# Shaping a minibinder against a Bacillales HMA domain

The target is an HMA (heavy-metal-associated) domain-containing protein from Bacillales. Its site is a largely helical face bordered by loops, and the binder is a 94-residue minibinder.

Target sequence: MKKAALQIEGMSCELCVMSIESALRELGSKGSADLASGTVTVEYDESQQSLEKIKEAIEEHGYKVLQS

Starting binder: SPEDAEAVLAAVDVLVAFYKGRSRAIIEILDKVARGVRAGEPYEQYLQVLINLYGAAIKRIDRSSERGSPEYRELKREAERRLRELKRIARRLQ

On the target, L15, C16 and M18 offer nonpolar surface, S19 and S22 offer hydroxyls, and E26, E59 and E60 are acidic, with H61 alongside. All structures and binding outcomes here are computed rather than measured. Each mutant carries replacements in the binder and is compared with its parent, the best design so far.

## The two contact helices

Does Y19R+A25T compromise binding? Yes, predicted binding is compromised, so the parent stays. T25 keeps contact with target S22 and E26 and adds H61, but R19 finds no stable partner and binder I29 loses target M18. Neither replacement can be blamed alone.

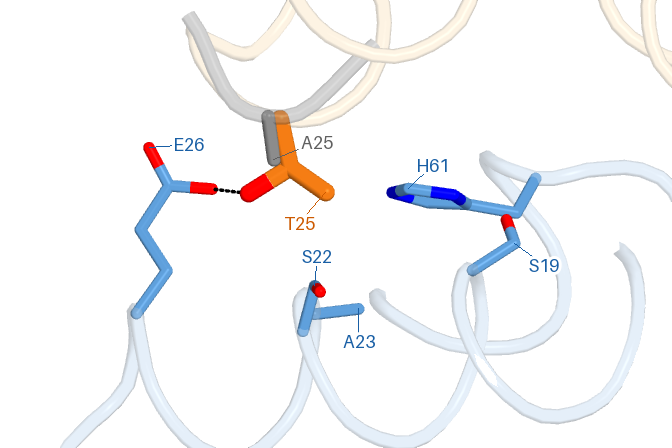
A25T, with the old side chain gray, the new one orange, and target S19, S22, A23, E26 and H61 blue. Dashes in these pictures mark polar contacts in a single prediction; only those that persist from model to model count as bonds in the text.

With a budget only for improvements, does K32R+A56L qualify? It doesn't; predicted binding drops sharply. In the parent, K32 lies against target L15 and M18, while A56 grazes the target from E59 to G62. Leucine may crowd that stretch, but the mutant cannot be placed reliably enough to tell.

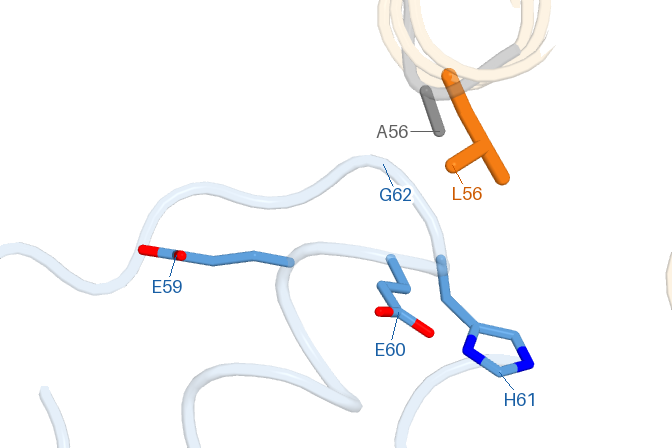
A56L beside target E59, E60, H61 and G62.

Will the target be bound less tightly after L30A? No, about as tightly in the prediction, and the parent is retained. Neither side chain touches the target consistently. Elsewhere, binder V49 gains target C16, while binder A25 loses its backbone hydrogen bond to target E26.

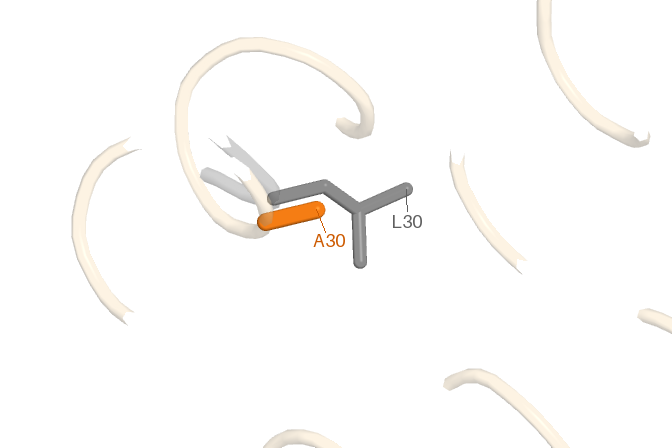
L30A, with no target residue near enough to draw.

Does Y46A+L53R show enhanced affinity over the parent? No, predicted affinity is greatly diminished. The parent rests Y46 on target L15 and L53 on target H61; the mutant has no dependable bound arrangement. Removing the ring or putting a charge into a packed position could each be responsible.

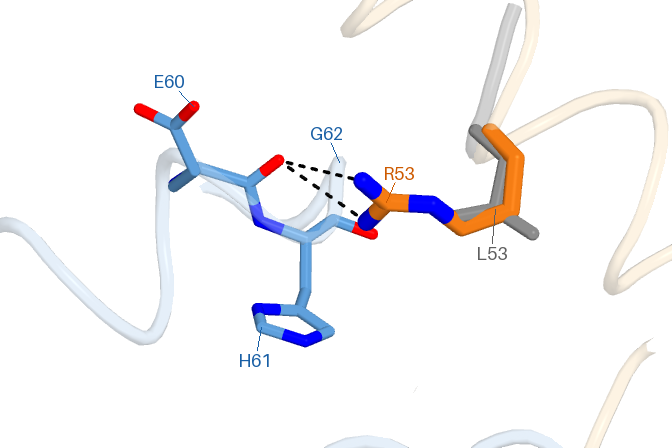
L53R with target E60, H61 and G62.

Is binding compromised by A25S+I29V? It isn't; predicted binding strengthens, and this mutant becomes the parent. Where A25 has a backbone hydrogen bond to target E26, S25 has one to target S22 and also hydrogen-bonds to H61. V29 keeps target M18 and S19 but gives up L15, and binder E28 gains a hydrogen bond to target S22. The added polar pairing may explain the gain, though the replacements are not tested separately.

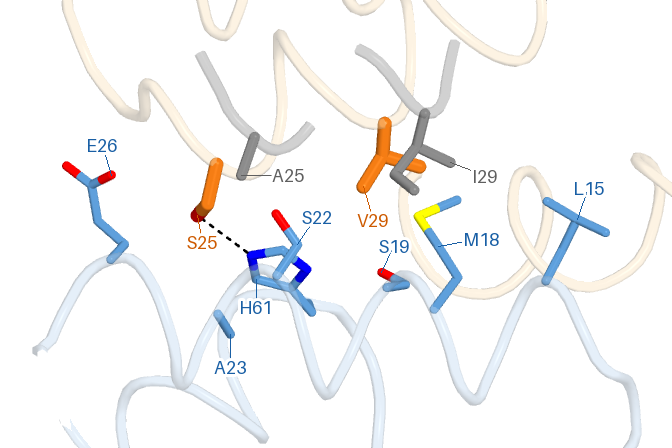
A25S+I29V among target L15, M18, S19, S22, E26 and H61.

If only better binders are worth making, does E28T+V49Y qualify? It doesn't; expected binding falls steeply. T28 forfeits glutamate's hydrogen bond to target S22 and salt bridge with target R25. Y49 retains target L15 and reaches S19, but binder N52 loses target Y63, suggesting that the ring disturbs nearby packing.

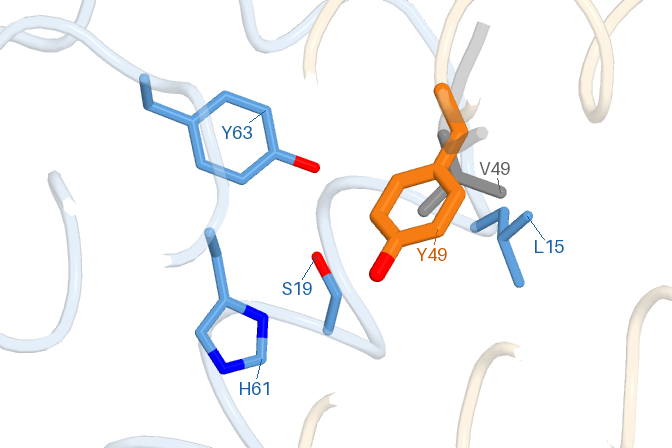
V49Y with target L15, S19, H61 and Y63.

## Along helix 3 and across to helix 2

Will A57L loosen the hold on the target? No, the predicted hold is tighter, and L57 is carried forward. Neither residue makes lasting target contact, yet binder R24 and S25 gain hydrogen bonds to target E26. Leucine may act indirectly, by adjusting how the binder's helices sit together.

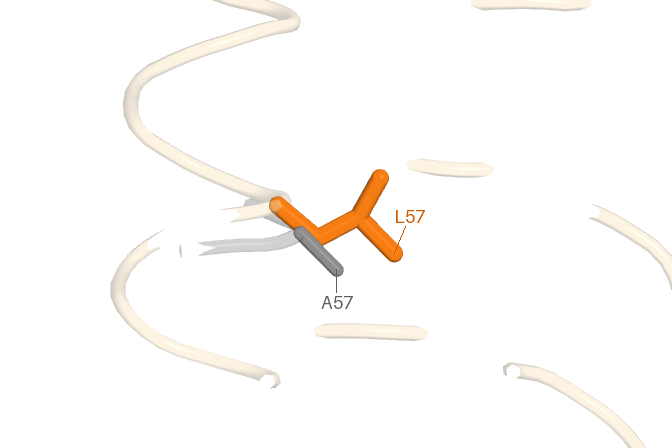
A57L, with no target residue within drawing range.

Does Q48E enhance affinity? No, modelled affinity is diminished. Q48 only brushes target S12 and C16, whereas E48 hydrogen-bonds to the first and rests against the second. However, binder Q45 loses target C13 and its hydrogen bond to the target's L15 backbone, apparently a poor trade.

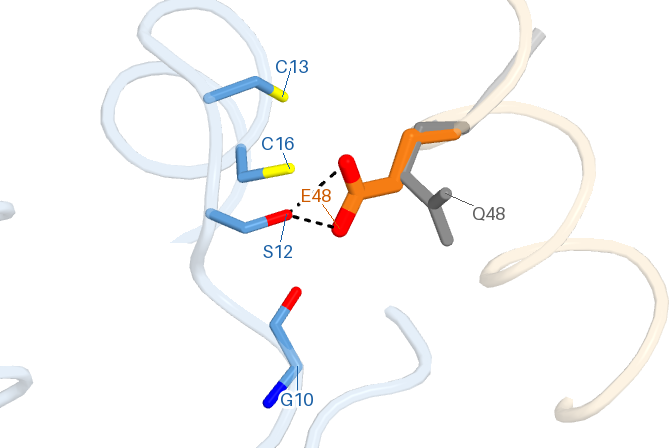
Q48E near target G10, S12, C13 and C16.

Does R24K+A56N compromise binding? Yes, severely, according to the prediction. K24 preserves the backbone hydrogen bond to target E26. N56 touches target E60, as alanine does, and adds a hydrogen bond to its backbone. These contacts do not explain the loss.

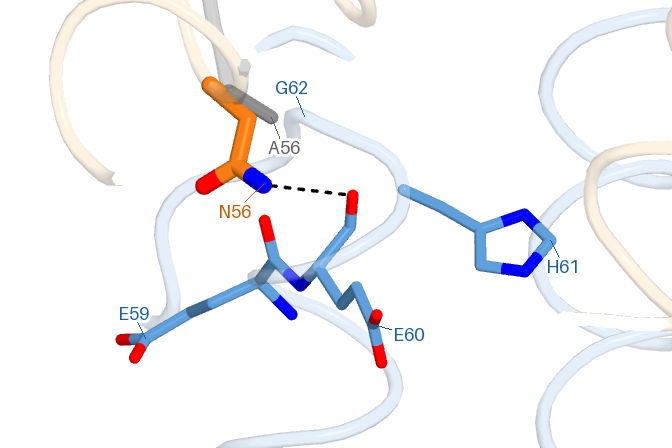
A56N beside target E59, E60, H61 and G62.

Would Q45T+Y46F earn a place in a budget reserved for gains? It wouldn't; computed binding goes down. F46 meets target L15 just as tyrosine does. The shorter T45 keeps target C13 but loses both the packing and the backbone hydrogen bond at L15, which makes it the likelier cause.

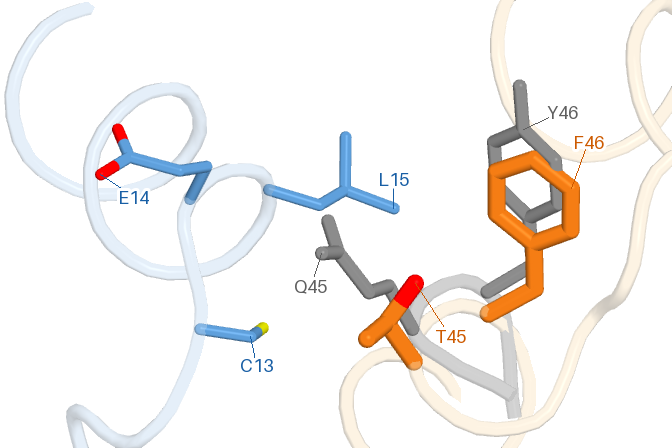
Q45T+Y46F with target C13, E14 and L15.

Is the target bound less tightly after S25T+L53E? Yes, it is predicted to be bound far less tightly. Both parent residues engage target H61, S25 by hydrogen bonding and L53 by packing, and no trustworthy placement emerges for the mutant. A carboxylate near target E60 could be costly, as could threonine's extra methyl group.

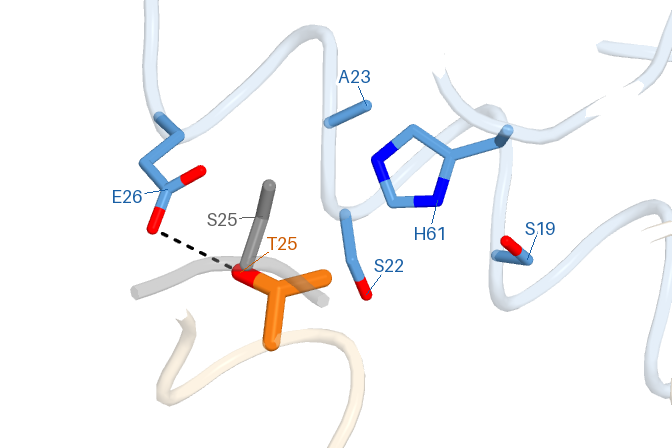
S25T among target S19, S22, A23, E26 and H61.

## The edges of the interface

Does Y46A+K59R show enhanced affinity over the parent? Yes, predicted affinity is greatly enhanced, and both replacements are kept. A46 only skims target L15, where tyrosine packs, and R59 comes lightly against target E59 and G62, where lysine has no stable contact. Binder Q48 gains target C16, while hydrogen bonds to target E26 disappear. The contacts hardly account for so large a gain, but tolerance of Y46A here points to L53R as the problem in the earlier pair.

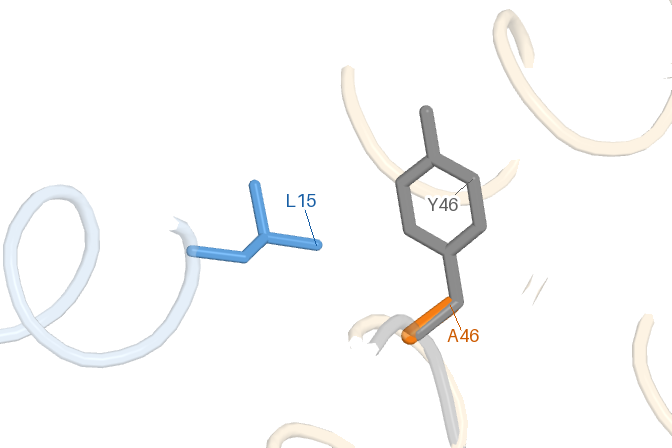
Y46A next to target L15.

Does binding suffer with R24I+A46L? Yes, it is predicted to weaken. Like alanine, L46 makes only glancing contact with target L15. I24 and binder S25 restore hydrogen bonds to target E26, but binder Q48 loses target C16. Bonding to E26 thus seems an unreliable guide to improvement.

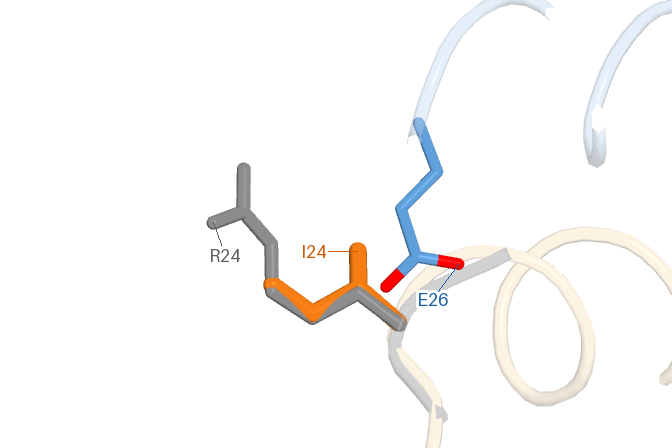
R24I next to target E26.

## Around target L15, C16 and M18

Does V49I qualify when only improvements are affordable? It doesn't; predicted binding goes down a long way. Isoleucine touches target L15 and C16 as valine does, and binder R24 and S25 gain hydrogen bonds to target E26. The contacts give no clear cause; perhaps there is no comfortable room for another carbon.

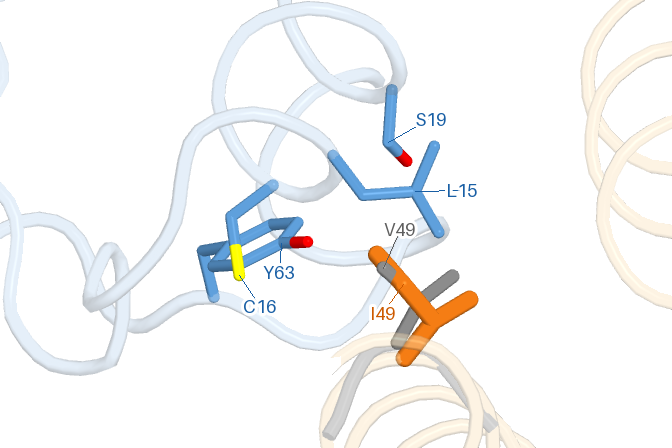
V49I with target L15, C16, S19 and Y63.

Will the target be held less tightly after E28T+K32W? No, about equally tightly as modelled, so the parent stands. T28 loses the hydrogen bond to target S22, W32 exchanges target L15 for S22 while keeping M18, and binder V29 loses M18. The broad ring may offset these losses.

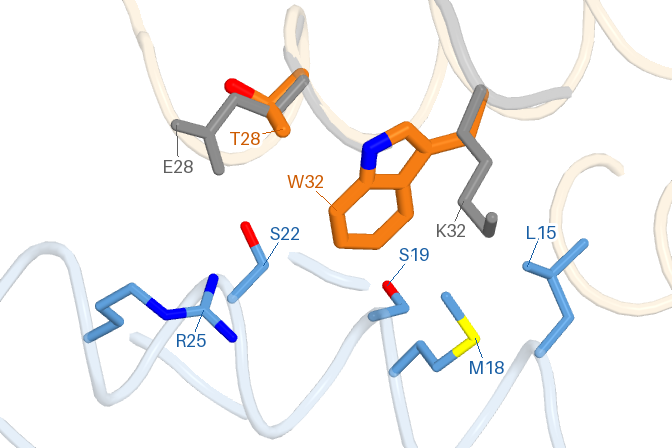
E28T+K32W with target L15, M18, S19, S22 and R25.

Is affinity enhanced in the K32T+V33I mutant? No, predicted affinity is comparable, and neither replacement is kept. T32 holds target M18 but releases L15, while I33 packs against that leucine, which V33 scarcely reaches. One position appears to cover for its neighbour.

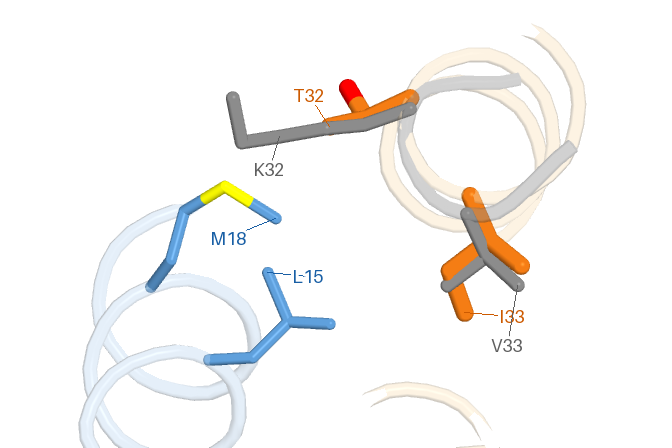
K32T+V33I beside target L15 and M18.

Does Q48Y compromise binding? No, expected binding is intact, though without a gain the parent remains. Packing shifts from target C16 to C13, suggesting that this position has room for a neutral ring.

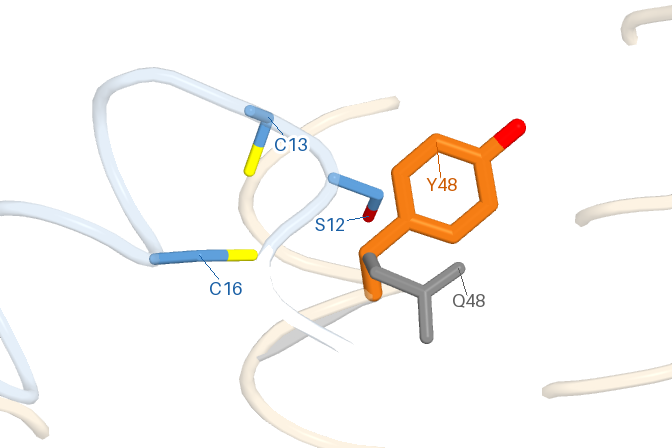
Q48Y near target S12, C13 and C16.

Is V49L worth funding as an improvement? It isn't; computed binding declines sharply. L49 keeps target L15 but loses C16. Binder Q48 also loses C16, binder I26 loses target E60, and binder S25 trades its backbone hydrogen bond to target S22 for a bond to E26. As with isoleucine and tyrosine, a side chain larger than valine seems to fit poorly.

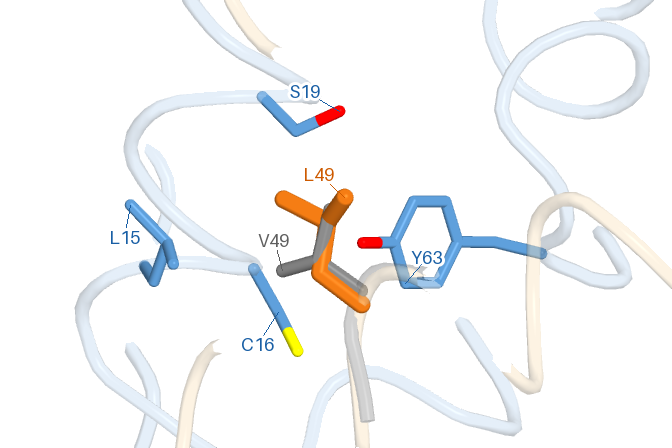
V49L with target L15, C16, S19 and Y63.

## The whole interface

The best design combines A25S+I29V+Y46A+A57L+K59R. Its interface is modelled with confidence, and it is predicted to bind far better than the start.

Final binder: SPEDAEAVLAAVDVLVAFYKGRSRSIIEVLDKVARGVRAGEPYEQALQVLINLYGALIRRIDRSSERGSPEYRELKREAERRLRELKRIARRLQ

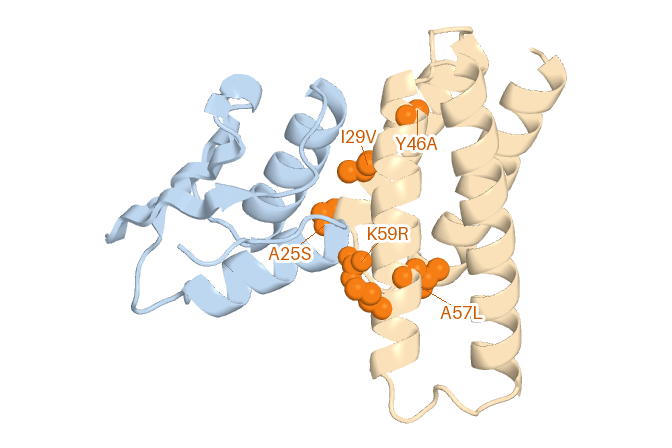
The final complex, with the target pale blue, the binder pale orange, and side chains that differ from the start as orange spheres.

On binder helix 3, the predictions favor compact valine at 49 against target L15 and C16, nonpolar leucine at 53 against target H61, and glutamine at 45, long enough to reach the target's L15 backbone. Binder N52 hydrogen-bonds to the target's G10 backbone, while small A56 and positively charged R60 meet target E60. On helix 2, they favor serine at 25 for hydrogen bonds to target S22 and H61, together with valine at 29 over target M18 and S19. Leucine at 57 and the A46 and R59 pair are favored despite little direct contact, and binder positions 32 and 48 accept some variety.

The predictions argue against enlarging binder position 49 or making 48 acidic. Less certainly, since the evidence comes from paired replacements, they disfavor a charge at 53, more bulk at 56 and a shorter side chain at 45. Overall, they favor preserving the fit around target L15, C16 and H61 over simply adding hydrogen bonds.